# Designing a minibinder against a SprT-like protein

The target is a SprT-like domain-containing protein from the bacterial candidate phyla, possibly a single domain of it: MSDILDPRHEALVAHLFTRACMVLGMPGFELRPLRRRVRGVGKLHSYKLGYTKLGEKRVTVDLYTPRTMKPRKLDAILRVICHEFAHHQAPPRVYRHGFRLVRMAHHPPFWMQYKKNVAALVRDESLGRYFSAPTP

The starting design is a 65-residue minibinder: MSEEEPEELEERVGRSFHERYGRLKPDSPAWRRAVRRIAREHGVPVLAAREAAITFAFEWRLRNQ

In silico complex, binder last:
């Protein structure tokens, strides 16, 4: 298998990512597709849908389903992008618990920012059409 | 939690919650009691256990979409 399983899918995602950066005010960010070579990784304990590092203008996202390596739904990819951008916009906070410090990345301000990001993309004329209603 | 990375701890707490209590309706009384139980078991603030449960459910829902 070559390194790019579905070039049209990846090109479309790259285009949508560029638009998302403009909508969310995240200039200079780069999308990095996660590269995997085997099916079944999604059952692994440490599998991640995407990640980012504070201090780097890069978001890494898995563009394919972990078990079958099929193109992910575009709204799922866009939601992961919103999630990763929220880490930059609402950085982790440190909380006290007894005599220990607990660092929380997914604190309430993070989830508020995530929801704002999703709402902004849903309202965008170019990106909004890729969002479907949430299902249980 | 001694030397565990914050994301690893969050994932462990969230998975622990999901395995036993993932069927409970979010923010129901039973769900809230389960969050407090998990918080005690893992030695984390109730808020941290709550957010770990929410985060794991978010990632679980999306992983095959």
């Amino acid at each position: 298998m070559s390194d790019i399983l579905d070039p049209r899918h990846e090109a479309l995602v790259a285009h949508l990512f560029t638009r998302a950066c403009m909508v969310l005010g995240m200039p200079g960010f780069e999308l990095r597709p996660l590269r995997r070579r085997v099916r079944g990784v999604g059952k692994l304990h440490s599998y991640k849908l995407g990640y980012t590092k504070l201090g780097e203008k890069r978001v890494t996202v898995d563009l394919y389903t972990p078990r079958t390596m099929k193109p992910r739904k575009l709204d799922a990819i866009l939601r992961v992008i919103c999630h990763e951008f929220a880490h930059h916009q609402a950085p982790p906070r440190v909380y006290r618990h007894g005599f220990r410090l607990v660092r929380m990345a997914h604190h309430p301000p993070f989830w508020m920012q995530y929801k704002k990001n999703v709402a902004a993309l849903v309202r965008d004329e170019s990106l909004g059409r890729y969002f479907s209603a949430p299902t249980p | 939690m001694s030397e565990e990375e914050p994301e690893e701890l969050e994932e462990r707490v969230g998975r622990s919650f999901h395995e036993r209590y993932g069927r409970l309706k979010p923010d129901s009384p039973a769900w809230r009691r389960a969050v407090r139980r998990i918080a005690r078991e893992h030695g984390v603030p109730v808020l941290a256990a709550r957010e770990a449960a929410i985060t794991f459910a978010f990632e679980w829902r999306l992983r095959n979409q």

The site combines target helices (Ala76, Val80, His83, Trp111, Tyr114), strands (His97, Val102 to Met104) and loops (Tyr47 to Gly50, Arg72, Lys73, His106). The binder meets it mainly with its third helix, helped by its first helix and loop residues. All structures and outcomes here are computed rather than measured, so every statement about binding is a prediction. Each trial makes a swap in the template, meaning the best design so far.

1. What happens with leucine in place of Glu10, a first-helix residue that lies against the target's His106 and hydrogen-bonds to it? The design is predicted to bind far more weakly. The model cannot place it reliably, so its contacts are unknown. Leucine has no side-chain hydrogen-bonding group, and losing that link is a plausible cause.

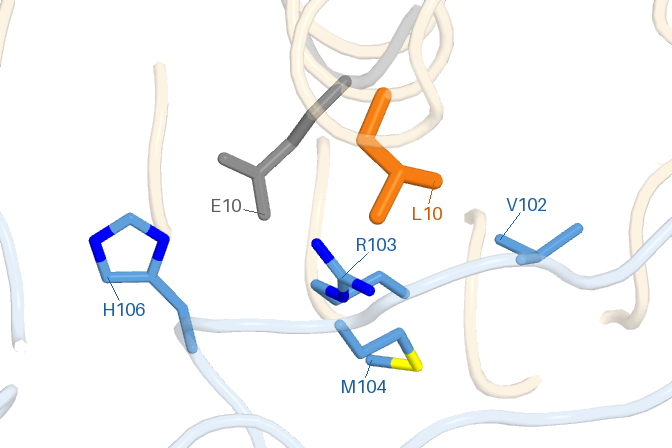
Leucine (orange) in place of Glu10 (gray), with target residues Val102, Arg103, Met104 and His106 in blue. Throughout, dashed lines are the polar contacts of just the one model drawn; the text follows the consensus of the predictions, so the two can differ.

2. Near the end of the third helix, the binder's Leu62 touches the target's Leu49 and Ala76, while its backbone hydrogen-bonds to Arg72. How does valine in place of Leu62 fare? It is expected to make a much weaker binder, and no dependable pose emerges. Valine is also hydrophobic, but its shorter reach and poorer fit in helices may both count against it.

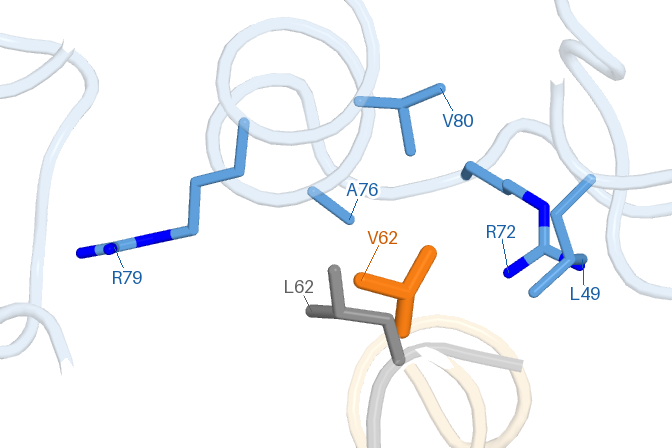
Valine in place of Leu62, with the target's Leu49, Arg72, Ala76 and Arg79.

3. Phe58, on the binder's third helix, sits among the target's His83, Trp111 and Tyr114. What does methionine in place of Phe58 do? By the model, binding becomes far less likely, and the arrangement of the complex is uncertain. A flexible chain is probably a poor substitute for a flat ring among these aromatic neighbors.

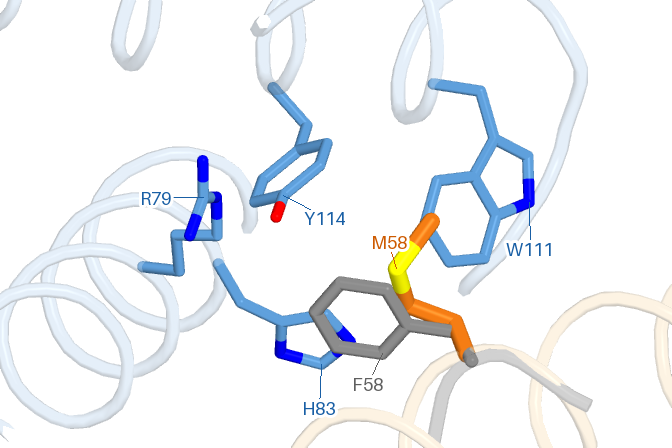
Methionine in place of Phe58, with the target's His83, Trp111 and Tyr114.

4. What about glutamate in place of Leu62, beside the target's Leu49 and Ala76? This design is predicted to bind much worse and has no trustworthy pose. The swap likely puts a charge against a nonpolar patch, at a cost the target's nearby arginines do not repay. Together with the valine result, this suggests that both shape and hydrophobicity matter here.

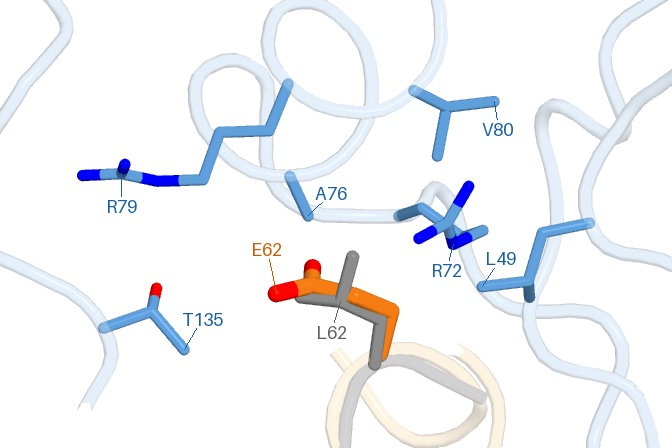
Glutamate in place of Leu62, with the target's Leu49, Arg72, Ala76 and Arg79.

5. The binder's third-helix Glu51 rests on the target's Met104 and His106 and hydrogen-bonds to Trp111. What follows from aspartate in place of Glu51? A far weaker binder is expected, with no clear placement on the target. Aspartate keeps the charge but is one carbon shorter, so it may fail to reach those partners.

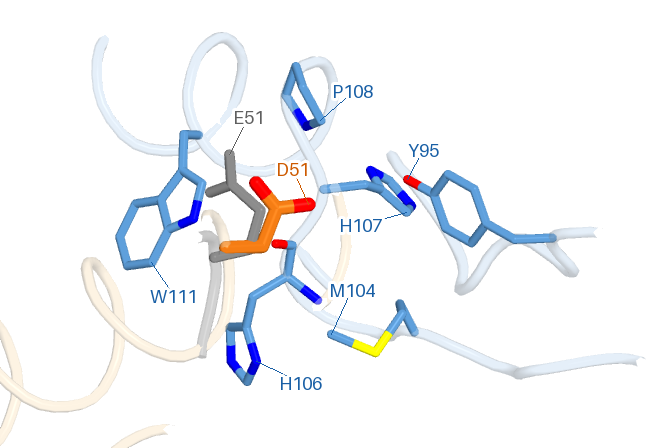
Aspartate in place of Glu51, with the target's Met104, His106, Pro108 and Trp111.

6. How does the design respond to valine in place of Phe58, the ring that meets the target's His83, Trp111 and Tyr114? It is predicted to bind much more weakly, and its contacts cannot be read with confidence. As with methionine, hydrophobicity alone seems insufficient without the broad face of the ring.

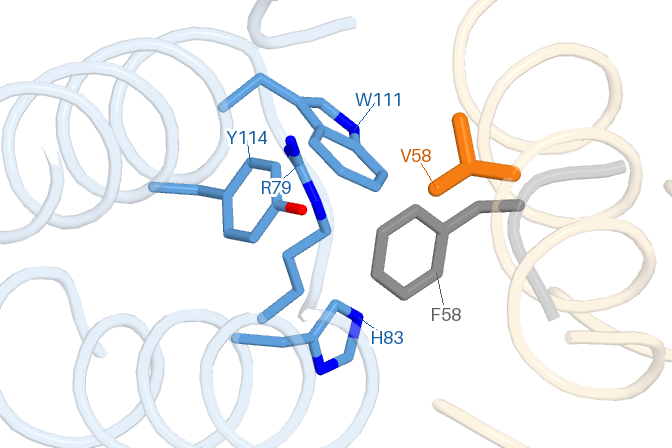
Valine in place of Phe58, with the target's His83, Trp111 and Tyr114.

7. In the loop before the third helix, the binder's Pro45 leans on the target's His97 and Val102. What comes of serine in place of Pro45? The model finds this design far less likely to bind and offers no reliable pose. Proline probably supplies both a nonpolar contact and a stiff loop, which small, polar serine cannot match.

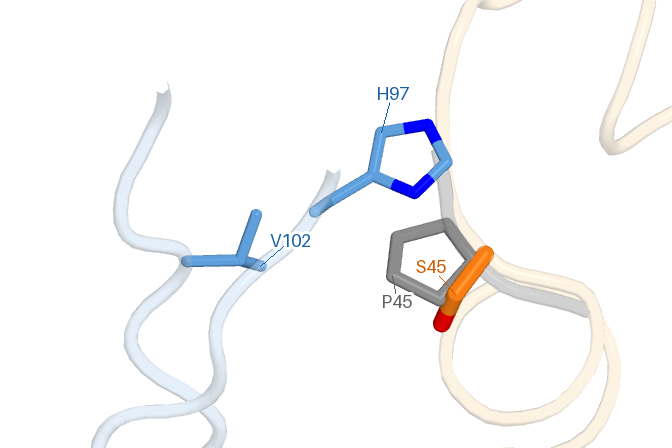
Serine in place of Pro45, laid onto the earlier design's pose, with the target's His97 and Val102.

8. Glu59, on the binder's third helix, touches the target's Leu49. What is the effect of tryptophan in place of Glu59? The design is predicted to bind far more tightly and becomes the template. The new ring contacts the target loop from Tyr47 through Gly50, plus Val80 and His83. The binder's Glu11 and Phe56 also gain contact with the target's Tyr47, although its Leu62 leaves Leu49. Tryptophan likely fills a space between loop and helix that glutamate left open.

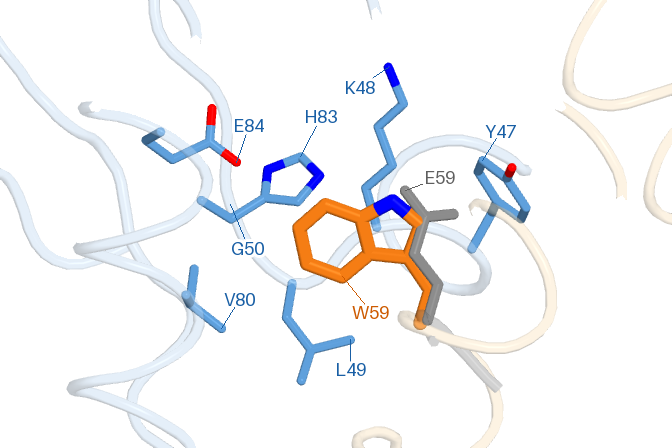
Tryptophan in place of Glu59, with the target's Tyr47 to Gly50, Val80, His83 and Glu84.

9. The binder's third-helix Phe56 now lies against the target's Tyr47. Does tyrosine in place of Phe56 change anything? Predicted binding is about the same, and the template keeps phenylalanine. Tyrosine touches the same residue, suggesting that the ring makes the contact and the hydroxyl adds little.

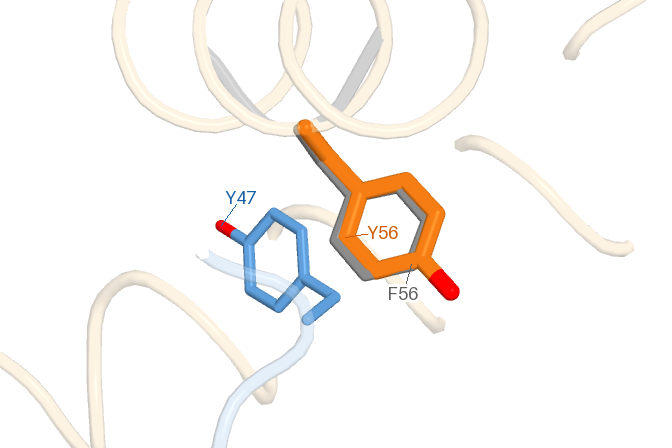
Tyrosine in place of Phe56, with the target's Tyr47.

10. In the template, the first-helix Pro6 only grazes the target's Arg103. How does glutamine in place of Pro6 turn out? It is expected to give a stronger binder, and the swap is carried forward. Glutamine settles against Arg103, probably because its longer side chain spans a gap that proline hardly can.

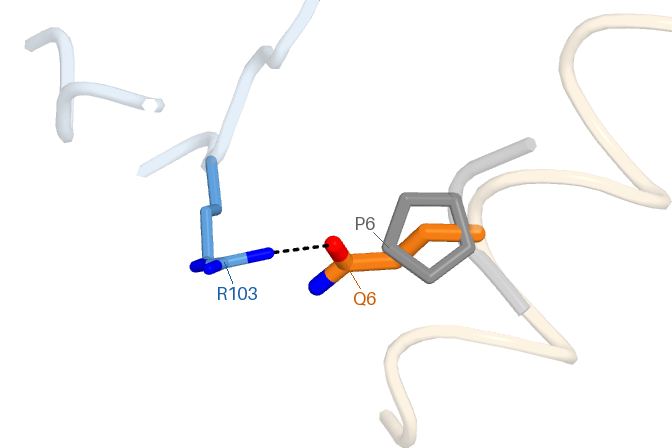
Glutamine in place of Pro6, with the target's Arg103.

11. The binder's Glu51 now contacts the target's Met104, His106 and Pro108 and still hydrogen-bonds to Trp111. What happens with phenylalanine in place of Glu51? The design is predicted to bind about as well, so the template stands. The ring lies on Met104, Pro108 and Trp111, and this packing may offset the lost hydrogen bond and His106 contact. A negative charge appears unnecessary here.

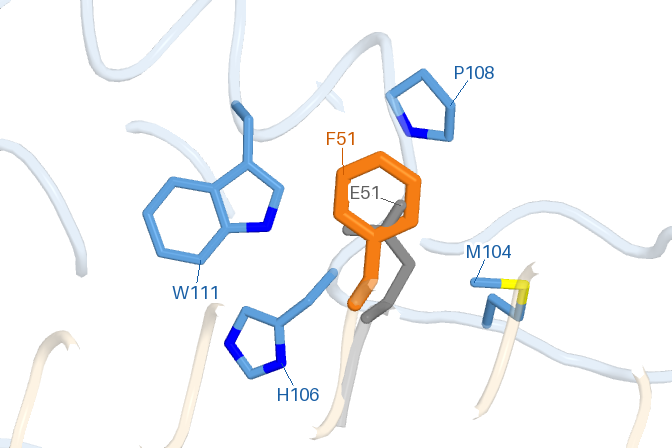
Phenylalanine in place of Glu51, with the target's Met104, His106, Pro108 and Trp111.

12. And what of glutamine in place of Glu51, amid the target's Met104, His106, Pro108 and Trp111? This design is predicted to bind better and takes over as the template. Glutamine hydrogen-bonds to the target's His106 backbone and touches His106, His107 and Pro108, while the binder's Thr55 gains contact with Trp111. The amide keeps glutamate's length but can also donate a hydrogen bond, which may explain the gain.

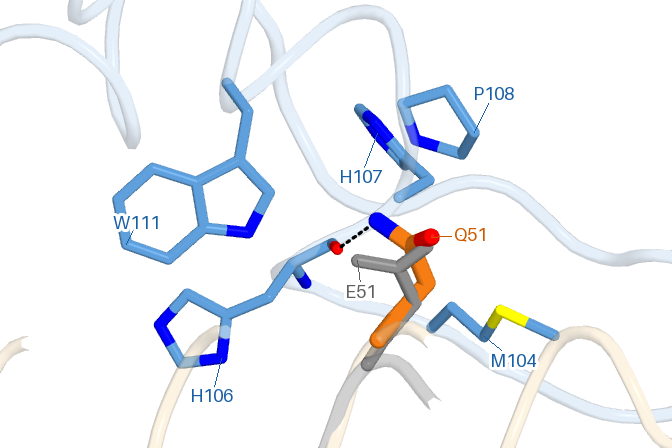
Glutamine in place of Glu51, with the target's Met104, His106, His107, Pro108 and Trp111.

13. Thr55, on the binder's third helix, sits against the target's His106 and Trp111. What does isoleucine in place of Thr55 bring? Binding is predicted to be far weaker, and threonine stays. Isoleucine keeps both contacts and adds the target's His83, but the binder's Glu10 loses its hydrogen bond and packing with His106, and its Leu47 parts from the target's Pro108. The extra bulk seems to push neighboring contacts out of position.

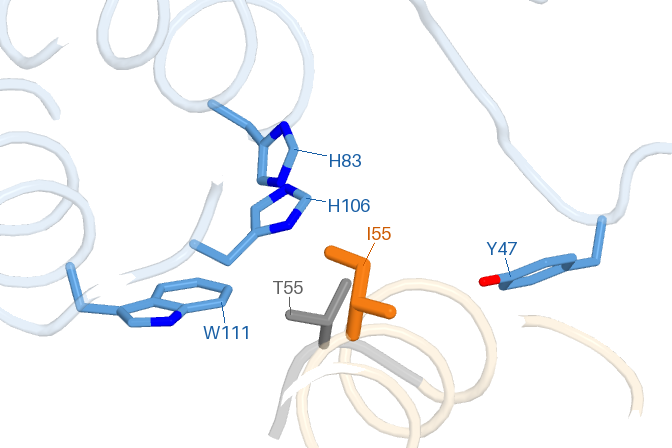
Isoleucine in place of Thr55, with the target's Tyr47, His83, His106 and Trp111.

14. The binder's Gln6 rests on the target's Arg103. How does glutamate in place of Gln6 compare? An about equally strong binder is expected, so glutamine remains. Glutamate keeps the packing and adds a salt bridge to Arg103. Such a charge pair may gain little if water already solvates both partners well.

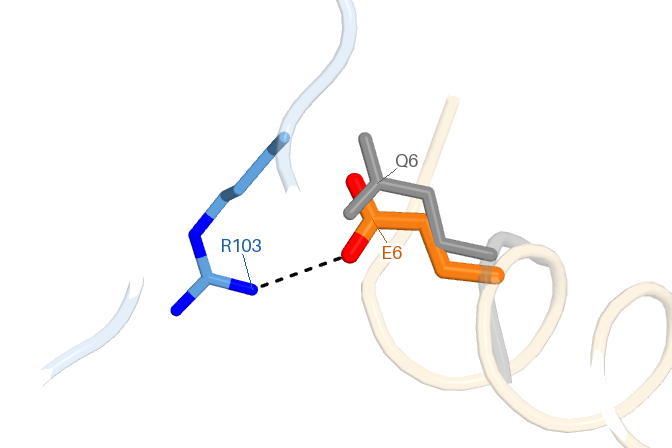
Glutamate in place of Gln6, with the target's Arg103.

15. What results from arginine in place of Phe58, whose ring still meets the target's His83, Trp111 and Tyr114? By the model, the design is much less likely to bind, and the swap is dropped. Arginine touches Trp111 and Tyr114 but misses His83. The binder's Gln51 and Leu62 also lose the target's His107 and Arg79, respectively. All the swaps at this position point to a pocket that prefers an aromatic ring.

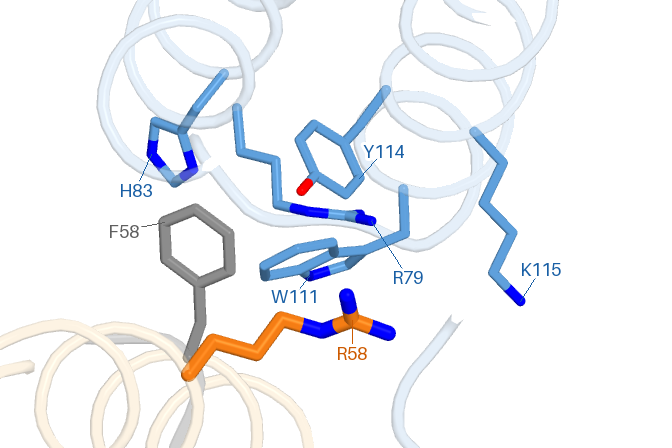
Arginine in place of Phe58, with the target's Arg79, His83, Trp111, Tyr114 and Lys115.

16. Asp27 lies in a binder loop and has no lasting contact with the target. Does lysine in place of Asp27 matter? Predicted binding is essentially unchanged, and the template is kept. Lysine finds no steady partner either, so the reversed charge is probably too distant to be felt.

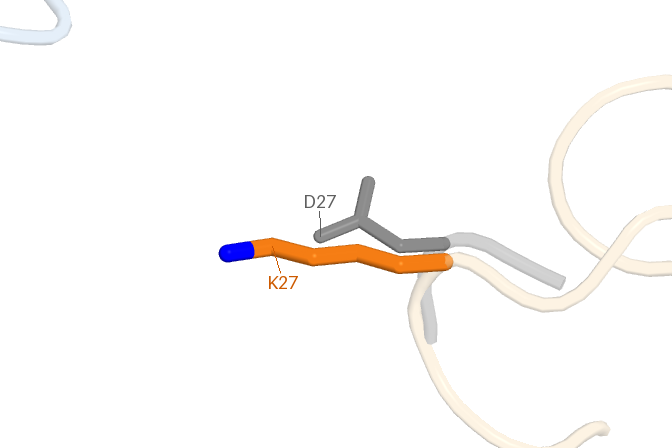
Lysine in place of Asp27, with no target residue near enough to draw.

17. The binder's first-helix Glu11 touches the target's Tyr47. Where does glutamine in place of Glu11 lead? The design is about as likely to bind, by the model, and the swap is not kept. Glutamine only brushes the target's His45 and Lys48, while the binder's Arg15 now lies against Tyr47 and hydrogen-bonds to it. One contact apparently stands in for another.

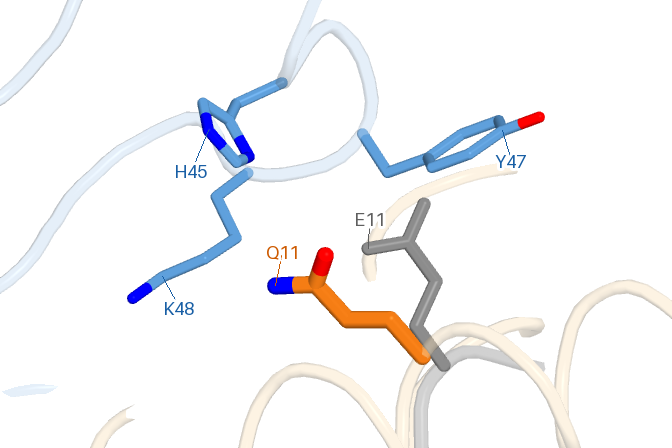
Glutamine in place of Glu11, with the target's His45, Tyr47 and Lys48.

18. Gly43, in a binder loop, makes no consistent contact with the target. What does glutamate in place of Gly43 do? The design is predicted to bind much as before, and glycine stays. Glutamate just skims the target's Arg100, probably too loosely for the opposite charges to help.

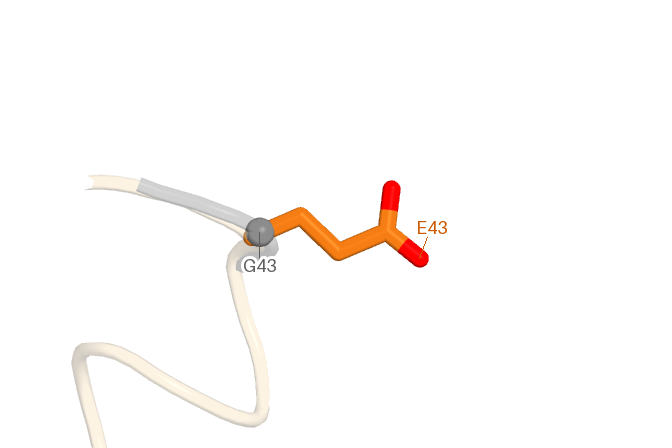
Glutamate in place of Gly43, with no target residue near enough to draw.

The best design carries glutamine in place of Pro6, glutamine in place of Glu51 and tryptophan in place of Glu59. Its interface is modeled with confidence, and it is predicted to bind far more tightly than the starting design.

Its sequence is: MSEEEQEELEERVGRSFHERYGRLKPDSPAWRRAVRRIAREHGVPVLAARQAAITFAFWWRLRNQ

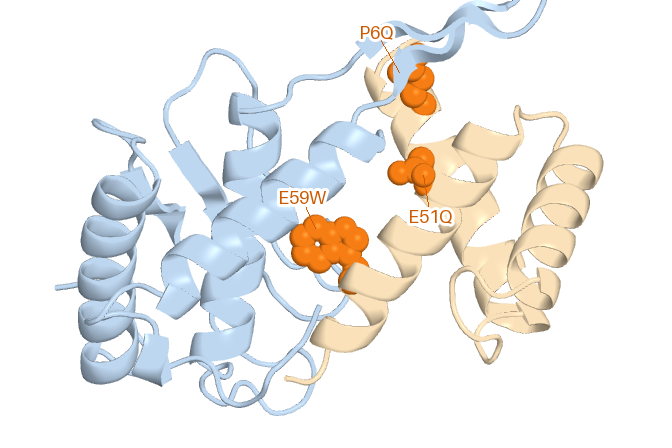
The final complex, with the target pale blue, the binder pale orange and the side chains that differ from the start as orange spheres.

The predictions favor a binder whose third helix carries large, well-fitted hydrophobic side chains. Tryptophan at position 59 spans the target's Tyr47 loop and Val80 helix, phenylalanine at 58 sits among the target's His83, Trp111 and Tyr114, and leucine at 62 covers its Ala76 and Arg79. Proline at binder position 45 is favored against the target's His97 and Val102.

Around the target's His106, the model prefers polar binder residues of suitable size: glutamate at 10, threonine at 55 and glutamine at 51. At binder position 6, glutamine or glutamate reaches the target's Arg103, and at 56, phenylalanine or tyrosine suits its Tyr47. The swaps tried at binder positions 11, 27 and 43 make little predicted difference.

The predictions argue against removing the binder's ring at 58, shortening 51, shortening or charging 62, adding hydrophobic bulk at 55, and giving up the proline at 45 or the hydrogen bond at 10.